# GNAT family acetyltransferase (Cyanophyceae): nanobody interface notes

The target is an acetyltransferase of the GNAT family from Cyanophyceae.

Target sequence: MKANFLVSPLEVDDEPVLWEMLMHAAHESSVEAVKANPDLAQYVLEWGRAGDLGVIAKQDKAAVGAAWVRLWSAENQGYGYVSDDIPELAIAVVPRMRGQGIGTVLLSKILQLARPHFPAVCLSIRQDNPALRLYERTGFVKFAGSEVTNRAGGVSFTMLYRF

Starting nanobody, the first reference: QVQLQESGGGTVQPGGSLKLSCSAAPEFFSSVSGIGWFRQAPGQEREFVAGIRLSDGGTYYADSVKGRFTISRDNAMNAVYLQMNSVKAEDTAVYYCAARKKPNDEWGVRRMDYWGQGTQVTVSS

Co-folded model of the target and the binder:
């Protein structure tokens, strides 16, 4: 695609950008809704804790997407939790910039960044999410038995990318 | 160790109604965050039916039962109910009550910490 954008590592000071990106990734209508839901807010709160890694895509110095990973524990699980040593990926591209290959580059870069630190990366995805094809092409595999009914009443499941 | 007990199962005609009950000691309900109903038909995997978050009474349903089943809670009786209306042959299954410690707005077998023994529901004429 012809869009010019640059991808670089996320910094601790980038947390405000992650709230907007989490809103998009979670299919919510506002940042306030995401912050008010503890199950969602935990993906961004106190960004920069141990195990956090991320990348940000910028066009003309404006954030247009991000991909990041965070470790969970059995006591404090994210939606896609598999085990304590496998971080969960979140990824978003702002609506106006979708369909231009930014998501593919973000995914490639976050996996490259995560490879030396973790045995795998996981994610949670709604069954009807168009990005499923991208994750499958990248090498993510559905984690057997992981199906859940999500908060919208549809089906979600966990996918795993092993290094 | 059985902390959750299901009752109300039985045989019901297609289009009929049945009410399942899940009960436990009061202190058990104060120690968990949600109660869910799951079901398992012969040859199938156990699947989510309906759930209720105990903190605020929020309810959740699988798409296959929306509009036909209702989950509710009776705080005074320490019970959670599944009202099954307009039942179909595909609703034939063993129904399990389950509880979870950790709050979450998604429902799945691997998310539940405690299980009842199950009660059979058979939809037949």
């Amino acid at each position: 695609m012809k869009a010019n954008f640059l991808v670089s590592p996320l910094e601790v000071d980038d947390e405000p950008v992650l709230w907007e990106m989490l809103m998009h990734a979670a299919h919510e209508s506002s940042v306030e809704a995401v912050k008010a839901n503890p199950d969602l807010a935990q993906y961004v709160l106190e960004w920069g804790r141990a195990g956090d890694l991320g990348v940000i895509a910028k066009q003309d110095k404006a954030a247009v997407g991000a991909a990041w990973v965070r470790l969970w524990s059995a006591e404090n699980q994210g939606y896609g939790y598999v085990s304590d040593d496998i971080p969960e990926l979140a990824i978003a591209v702002v609506p106006r910039m979708r369909g231009q290959g930014i998501g593919t580059v973000l995914l490639s870069k976050i996996l490259q960044l995560a490879r030396p630190h973790f045995p795998a990366v996981c994610l949670s995805i709604r069954q009807d999410n168009p990005a499923l094809r991208l994750y499958e092409r990248t090498g993510f595999v559905k984690f057997a038995g992981s199906e859940v009914t999500n908060r919208a009443g549809g089906v979600s499941f966990t996918m795993l990318y092993r290094f | 160790q059985v902390q959750l007990q299901e009752s109300g199962g039985g045989t019901v005609q297609p289009g009929g109604s049945l009410k399942l009950s899940c009960s436990a000691a009061p202190e058990f309900f104060s120690s968990v965050s949600g109660i869910g109903w799951f079901r398992q038909a012969p040859g199938q995997e156990r699947e989510f039916v309906a759930g209720i978050r105990l903190s605020d009474g929020g309810t959740y349903y699988a798409d296959s039962v929306k509009g036909r089943f209702t989950i509710s809670r009776d705080n005074a009786m320490n019970a959670v109910y599944l009202q099954m209306n307009s039942v179909k042959a595909e609703d034939t299954a063993v129904y399990y009550c389950a509880a979870r410690k950790k709050p979450n707005d998604e429902w799945g077998v691997r998310r539940m910490d405690y299980w009842g023994q199950g009660t059979q529901v058979t939809v037949s004429s």

Structures and binding effects on this page were all computed; none was measured in a laboratory. Residues are numbered sequentially along each chain.

## CDR3 across Y79, V148 and F143

**Step 1** made the changes D105→Y/E106→D in the binder's CDR3. D105 hydrogen-bonded to target Y79 through its side chain and to D39 through its backbone, and lay against Y79 and R151. Its negative charge also sat close to that of D39. E106 rested on Y79, V148 and N150. The variant scored far below the reference, which stayed in place. The model could not place it reliably, so its new contacts are unknown. Tyrosine was probably too bulky for the space D105 had filled.

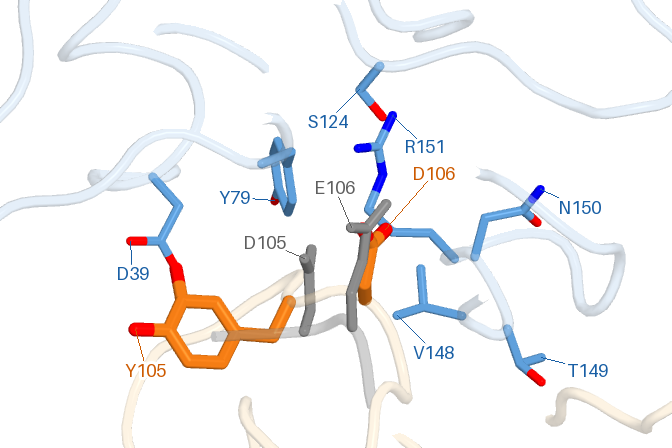
Close-up of D105→Y/E106→D near target residues D39, Y79, V148, N150 and R151, with the old side chains gray, the new ones orange and the target's residues blue. The close-ups each come from a single predicted structure, whose polar contacts are dashed; the text goes by what most predictions agree on, which may be fewer bonds.

Step 2 tried N104→E/G108→F. N104 packed against target Y79, while G108 only grazed E147 and V148. This version ranked far lower than the reference and was dropped. No dependable pose came out of the model. Crowding is a plausible cause, since phenylalanine put a large ring where glycine has no side chain.

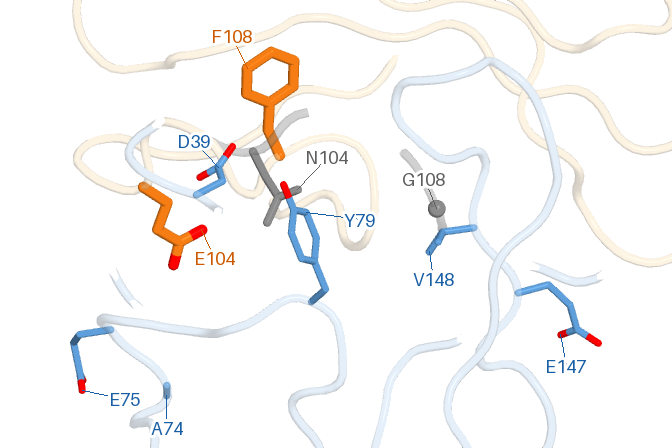
Close-up of N104→E/G108→F, laid onto the reference's pose, with target residues D39, Y79, E147 and V148.

Step 3 combined K102→R/D105→Y. K102 lay against target E75, and D105 had the contacts described in step 1. Predicted affinity was far lower, and the reference did not change. The pose was again too uncertain to read. Arginine keeps lysine's positive charge, so the loss of the small, acidic D105 looks the likelier problem.

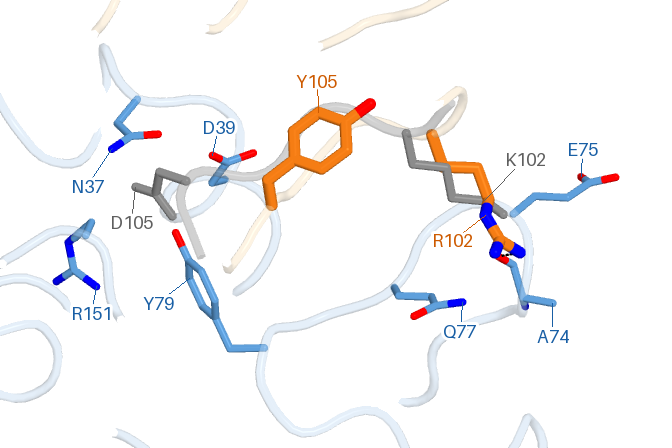
Close-up of K102→R/D105→Y beside target residues D39, E75, Y79 and R151.

Step 4 paired G108→F/R110→S. G108 was still only grazing E147 and V148, and R110 packed on target F143. The result fell far below the reference, so neither change was kept. With no reliable placement, the contacts cannot say why. The bulk of F108 is again a reasonable suspect.

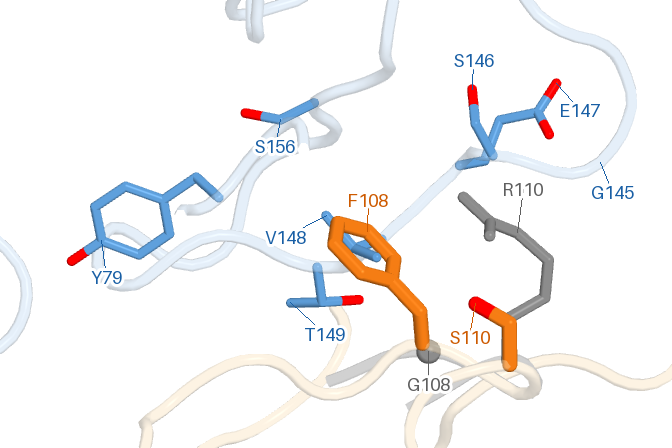
Close-up of G108→F/R110→S, laid onto the reference's pose, near target residues G145, E147, V148 and T149.

Step 5 made the changes D105→E/R110→Y. The first kept the acid that touched Y79 and R151 but lengthened it; the second replaced the arginine on F143 with an aromatic ring. The pair ranked far below the reference and was not carried forward. Its pose could not be trusted. The extra length of glutamate may have suited this tight spot poorly, though R110→Y could also have done the harm.

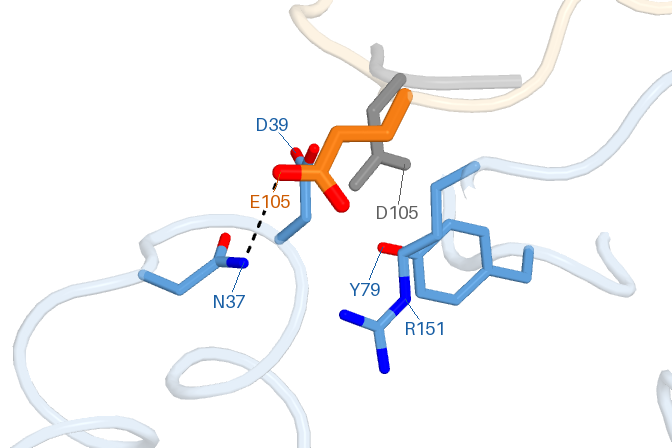
Close-up of D105→E near target residues D39, Y79 and R151.

Step 6 brought in W107→K/R110→N. W107 held target T149 through a hydrogen bond between the two backbones, and R110 still packed on F143. Predicted affinity dropped far below that of the reference, which remained. The model settled on no clear pose. Lysine could in principle keep a backbone bond, so losing the large aromatic side chain may have mattered more.

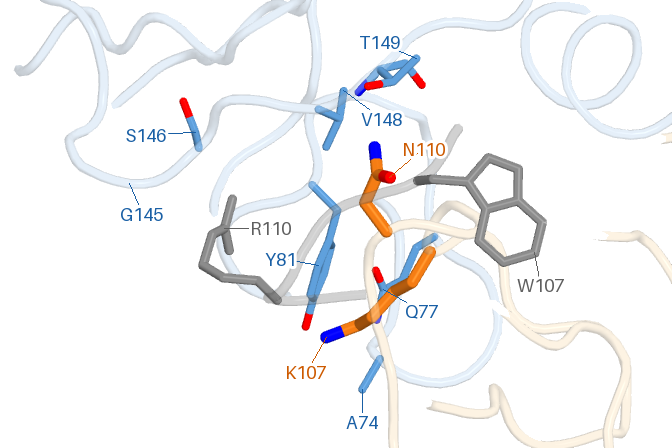
Close-up of W107→K/R110→N, laid onto the reference's pose, with target residues G145, S146, V148 and T149.

Step 7 changed R110→S/D113→E. R110 packed on F143, and D113 had no lasting contact with the target. This design scored above the reference and replaced it, so S110 and E113 were carried forward. The side chain of S110 hydrogen-bonded to the backbone of G145, E113 still touched nothing steadily, and the binder's N104 now also packed on D39. A small polar residue probably suited the exposed backbone at G145. R110→S had also been part of step 4, which adds to the suspicion against F108.

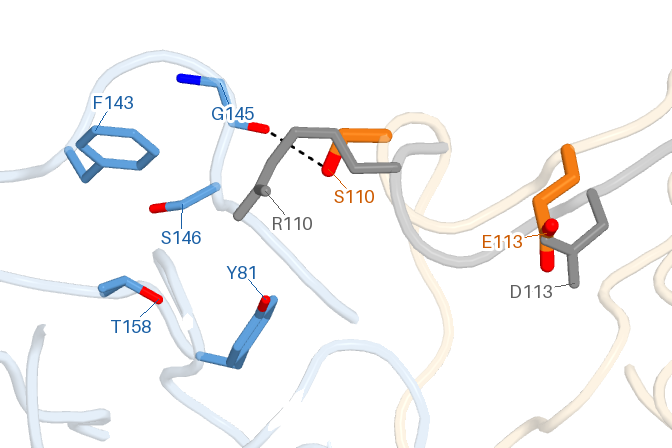
Close-up of R110→S/D113→E near target residues F143, G145 and S146.

## CDR3 at R111 and its neighbors

Step 8 tested K101→N/R111→H. K101 had no steady contact, whereas R111 hydrogen-bonded through its side chain to the backbone of target Y79 and packed on V148. The variant ranked far lower, leaving the reference as it was. No trustworthy pose was found. Histidine is shorter than arginine and usually carries less charge, so it may have replaced R111 poorly.

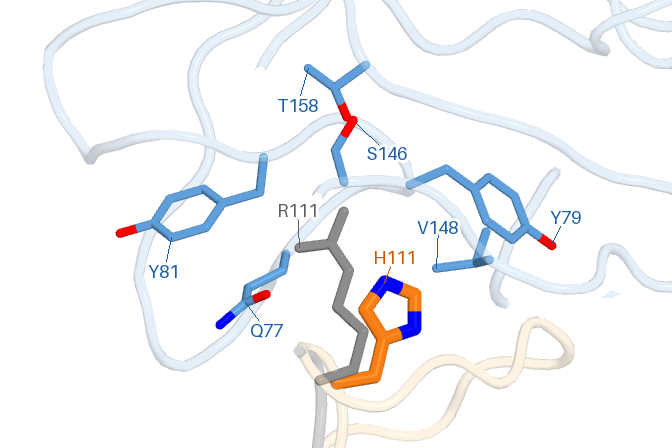
Close-up of R111→H beside target residues Y79, Y81 and V148.

Step 9 made three changes, K102→I/E106→K/R111→Y. K102 now made only slight contact with E75 and N76, E106 lay on Y79, V148 and N150, and R111 was placed as in step 8. The triple variant scored far below the reference and was set aside. Its binding position stayed unresolved. All three changes altered charge, which may have upset the interface, but their effects cannot be separated.

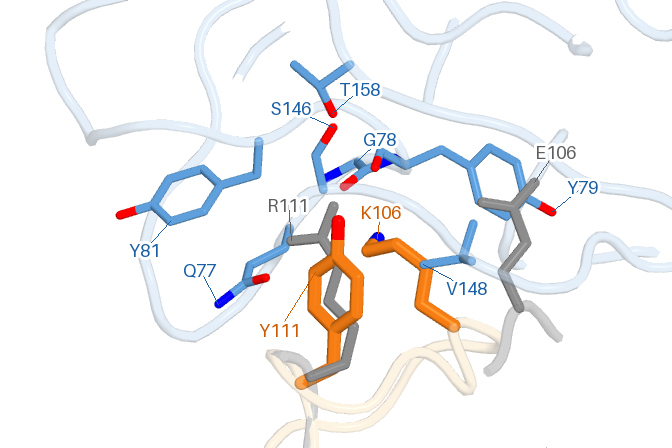
Close-up of E106→K/R111→Y, laid onto the reference's pose, with target residues Y79, Y81 and V148.

Step 10 returned to histidine with R100→Q/R111→H. R100 barely met target Q77, while R111 still held the backbone of Y79 and covered V148. Predicted affinity was again far lower, and the reference stood. The pose was not reliable. Because R100 had so little contact to lose, the weaker replacement for R111 is the likelier cause.

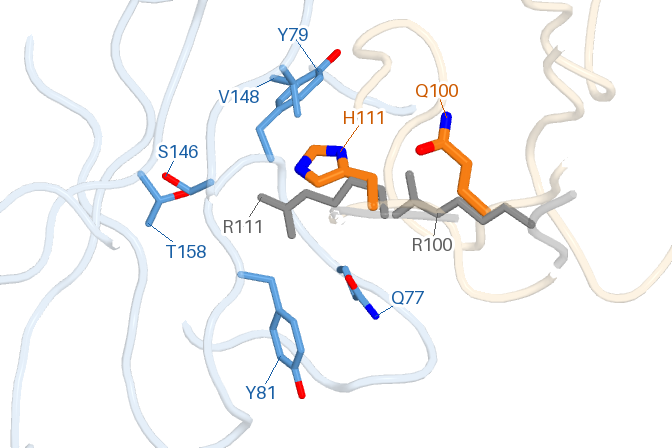
Close-up of R100→Q/R111→H near target residues Q77, Y79 and V148.

## CDR2 and CDR3 around D39 and R151

Step 11 combined R53→K/K101→N/N104→A. R53, in CDR2, formed a salt bridge with target D39; K101 had no steady contact; N104 packed on D39 and Y79. The design ranked higher than the reference and took its place, with all three changes kept. K53 preserved the salt bridge, N101 still touched nothing steadily, and A104 only brushed D39. Nearby, P103 came to pack on D39 and Y79. D105 exchanged its backbone bond to D39 for a backbone-to-backbone bond with R151, and R111 lost its packing on V148. The smaller alanine may have given P103 room to settle.

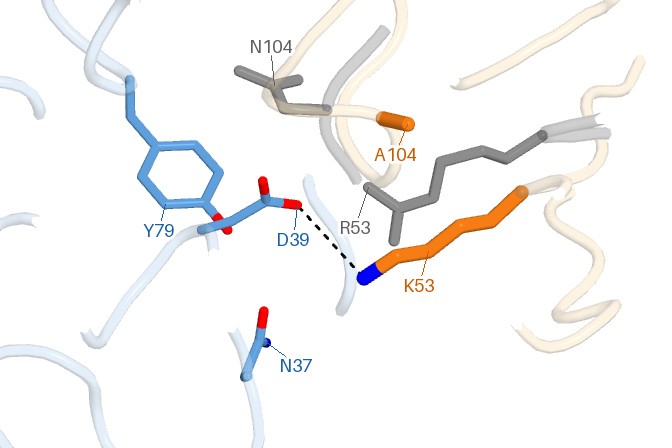
Close-up of R53→K/N104→A around target residues D39 and Y79.

Step 12 tried Y60→H/E106→D. Y60, in CDR2, made slight contact with target R151, and E106 still packed on Y79, V148 and N150. The outcome was far below the reference, so both original residues stayed. The model offered no firm pose. Aspartate is one carbon shorter than glutamate and may not have covered the same surface.

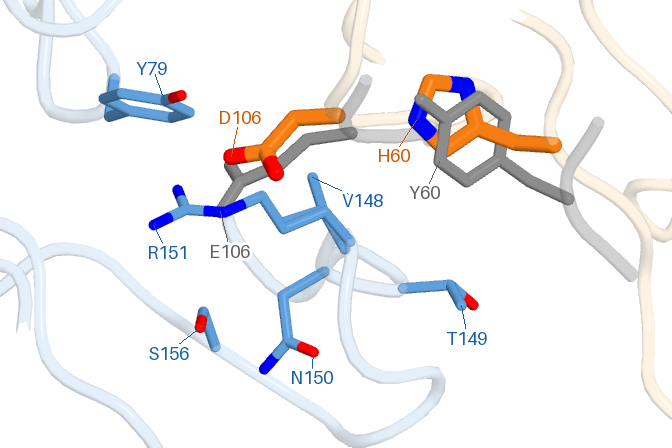
Close-up of Y60→H/E106→D near target residues Y79, V148, N150 and R151.

Step 13 changed P103→L/R111→T. P103 packed across D39, Q77, G78 and Y79. The side chain of R111 hydrogen-bonded to the backbones of Y79 and Y81 and to T158. The variant ranked far lower and was not adopted. Its placement was too uncertain to interpret. Threonine is short and uncharged, so it probably could not replace arginine's long reach.

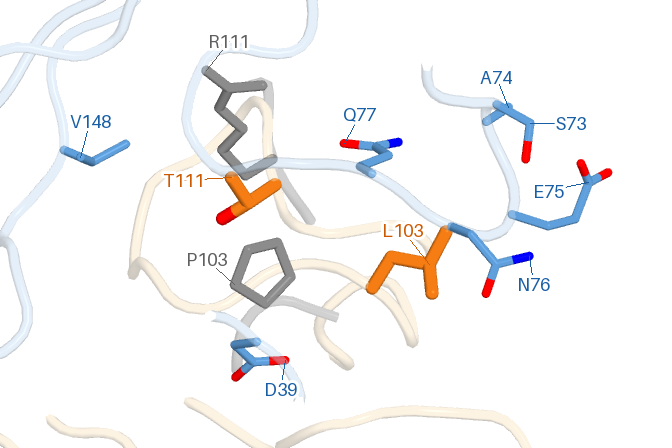
Close-up of P103→L/R111→T, laid onto the reference's pose, with target residues D39, Q77 and V148.

Step 14 made the changes Y60→D/E113→D. Y60 only grazed R151, and E113 had slight contact with A74 and Q77. Predicted affinity fell far below the reference, which was retained. No clear pose emerged. Such light contacts do not explain so large a drop, especially as D113 had been present in the starting design.

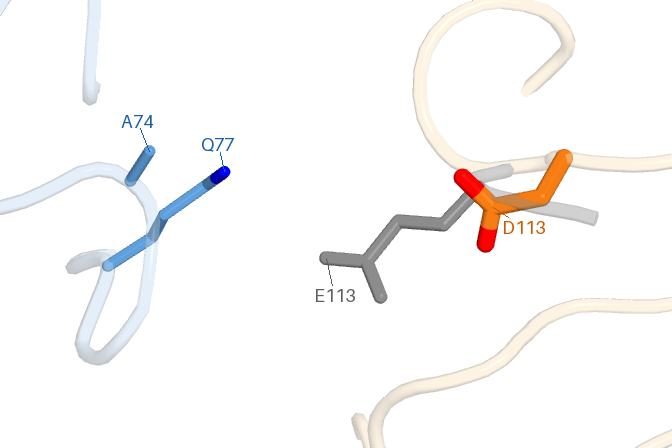
Close-up of E113→D beside target residues A74 and Q77.

## CDR3 beside Q77 and Y81

Step 15 paired R100→Q/K102→R. R100 barely reached Q77, and K102 made only light contact with D39, Q42 and Q77. The new design scored above the reference and became the next one, carrying Q100 and R102. Q100 had no steady contact. R102 packed on Q77 and hydrogen-bonded through its side chain to Q77 and to the backbone of Y81. N101 now packed on Q77, D105 formed a salt bridge with R151, and R111 regained V148 but lost its bond to the backbone of Y79. Arginine can form more hydrogen bonds than lysine, which probably helped at position 102.

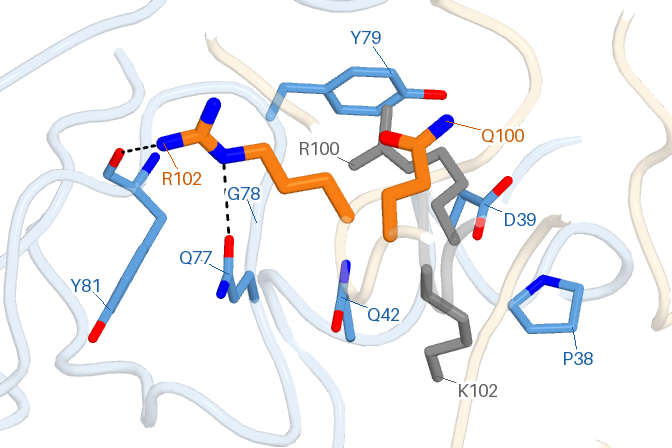
Close-up of R100→Q/K102→R near target residues D39, Q42, Q77 and Y81.

Step 16 tested A104→Y/R111→V. A104 just touched D39, and R111 packed on V148. The pair ranked far below the reference and was rejected. This time the contacts could be read: Y104 packed on D39, Q77, G78 and Y79 and hydrogen-bonded to the backbones of Q77 and G78, while V111 barely met V148. N101 lost its hydrogen bond to the backbone of A74 and its packing on E75 and Q77. The bulky tyrosine may have displaced N101, so its own new contacts brought no net gain.

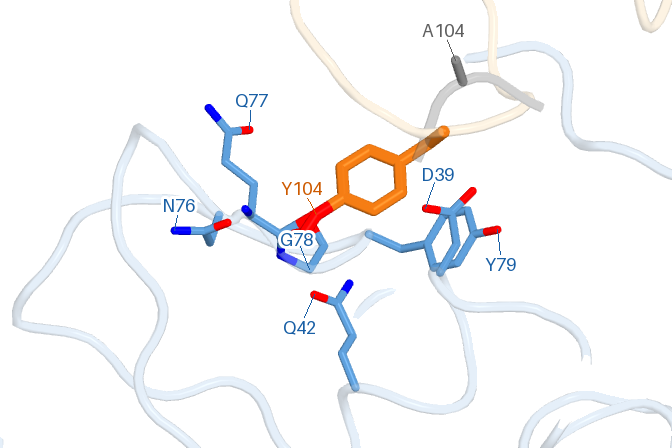
Close-up of A104→Y with target residues D39, Q77, G78 and Y79.

Step 17 restored two earlier residues with R102→K/A104→N. R102 held Q77 and the backbone of Y81, and A104 touched D39 lightly. The variant scored far below the reference, which kept R102 and A104. K102 only skimmed N76 and Q77, and N104 made no more of D39 than alanine had. N101 again lost A74, E75 and Q77. F48 gained packing on T149, and R111 regained its bond to the backbone of Y79. Lysine's poorer hydrogen bonding probably contributed to the loss.

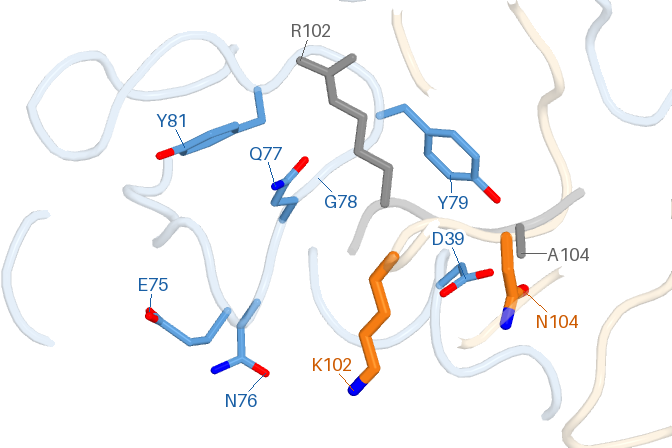
Close-up of R102→K/A104→N near target residues D39, Q77, Y79 and Y81.

## The final design

The best design was the reference set in step 15. It carried R53→K/R100→Q/K101→N/K102→R/N104→A/R110→S/D113→E and ranked far higher than the start, with moderate confidence in its modelled interface.

Final nanobody: QVQLQESGGGTVQPGGSLKLSCSAAPEFFSSVSGIGWFRQAPGQEREFVAGIKLSDGGTYYADSVKGRFTISRDNAMNAVYLQMNSVKAEDTAVYYCAAQNRPADEWGVSRMEYWGQGTQVTVSS

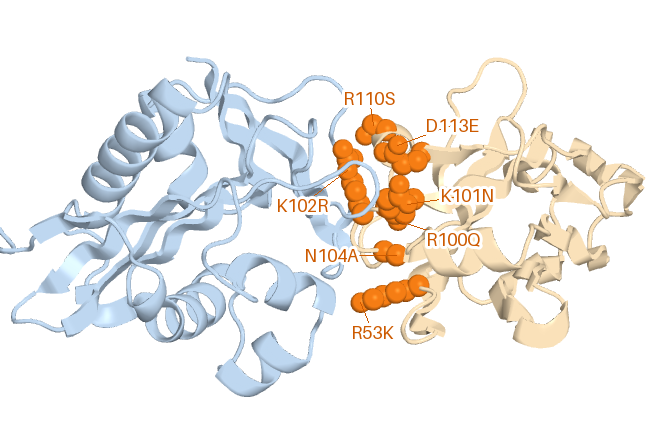
The whole final complex, with the target pale blue, the binder pale orange and the side chains that differ from the start shown as orange spheres.

## What this target wants from a binder

The predictions favor a CDR3 that carries most of the interface, helped by a positive charge at position 53 in CDR2. Both arginine and lysine there kept the salt bridge with target D39.

At position 102, arginine is favored for its hydrogen bonds to Q77 and the backbone of Y81. N101 adds contacts with A74, E75 and Q77, and these were lost in both steps that altered A104. A small residue at 104 therefore looks sensible, although a second change came with it each time. P103 covers D39, G78 and Y79; leucine failed there, but only alongside R111→T.

D105 and E106 are best left alone. D105 meets Y79 and R151, and neither tyrosine nor the longer glutamate succeeded in its place. E106 covers Y79, V148 and N150, and neither aspartate nor lysine did well. Every one of those tests included another change, so the evidence is strong but not clean. The same caution applies to keeping W107, tested once.

R111 deserves similar protection: histidine, tyrosine, threonine and valine all failed, always in company. A long, positively charged side chain seems to suit the surface around V148 and the backbone of Y79. At 110, serine fits beside G145. At 113, glutamate reaches Q77 in the final model, but its separate value is unproven.

The main things to avoid are bulk at 108, where phenylalanine failed twice, and swaps that shorten or neutralize R111. A residue that gains contacts of its own can still cost the design more elsewhere, as Y104 appeared to do.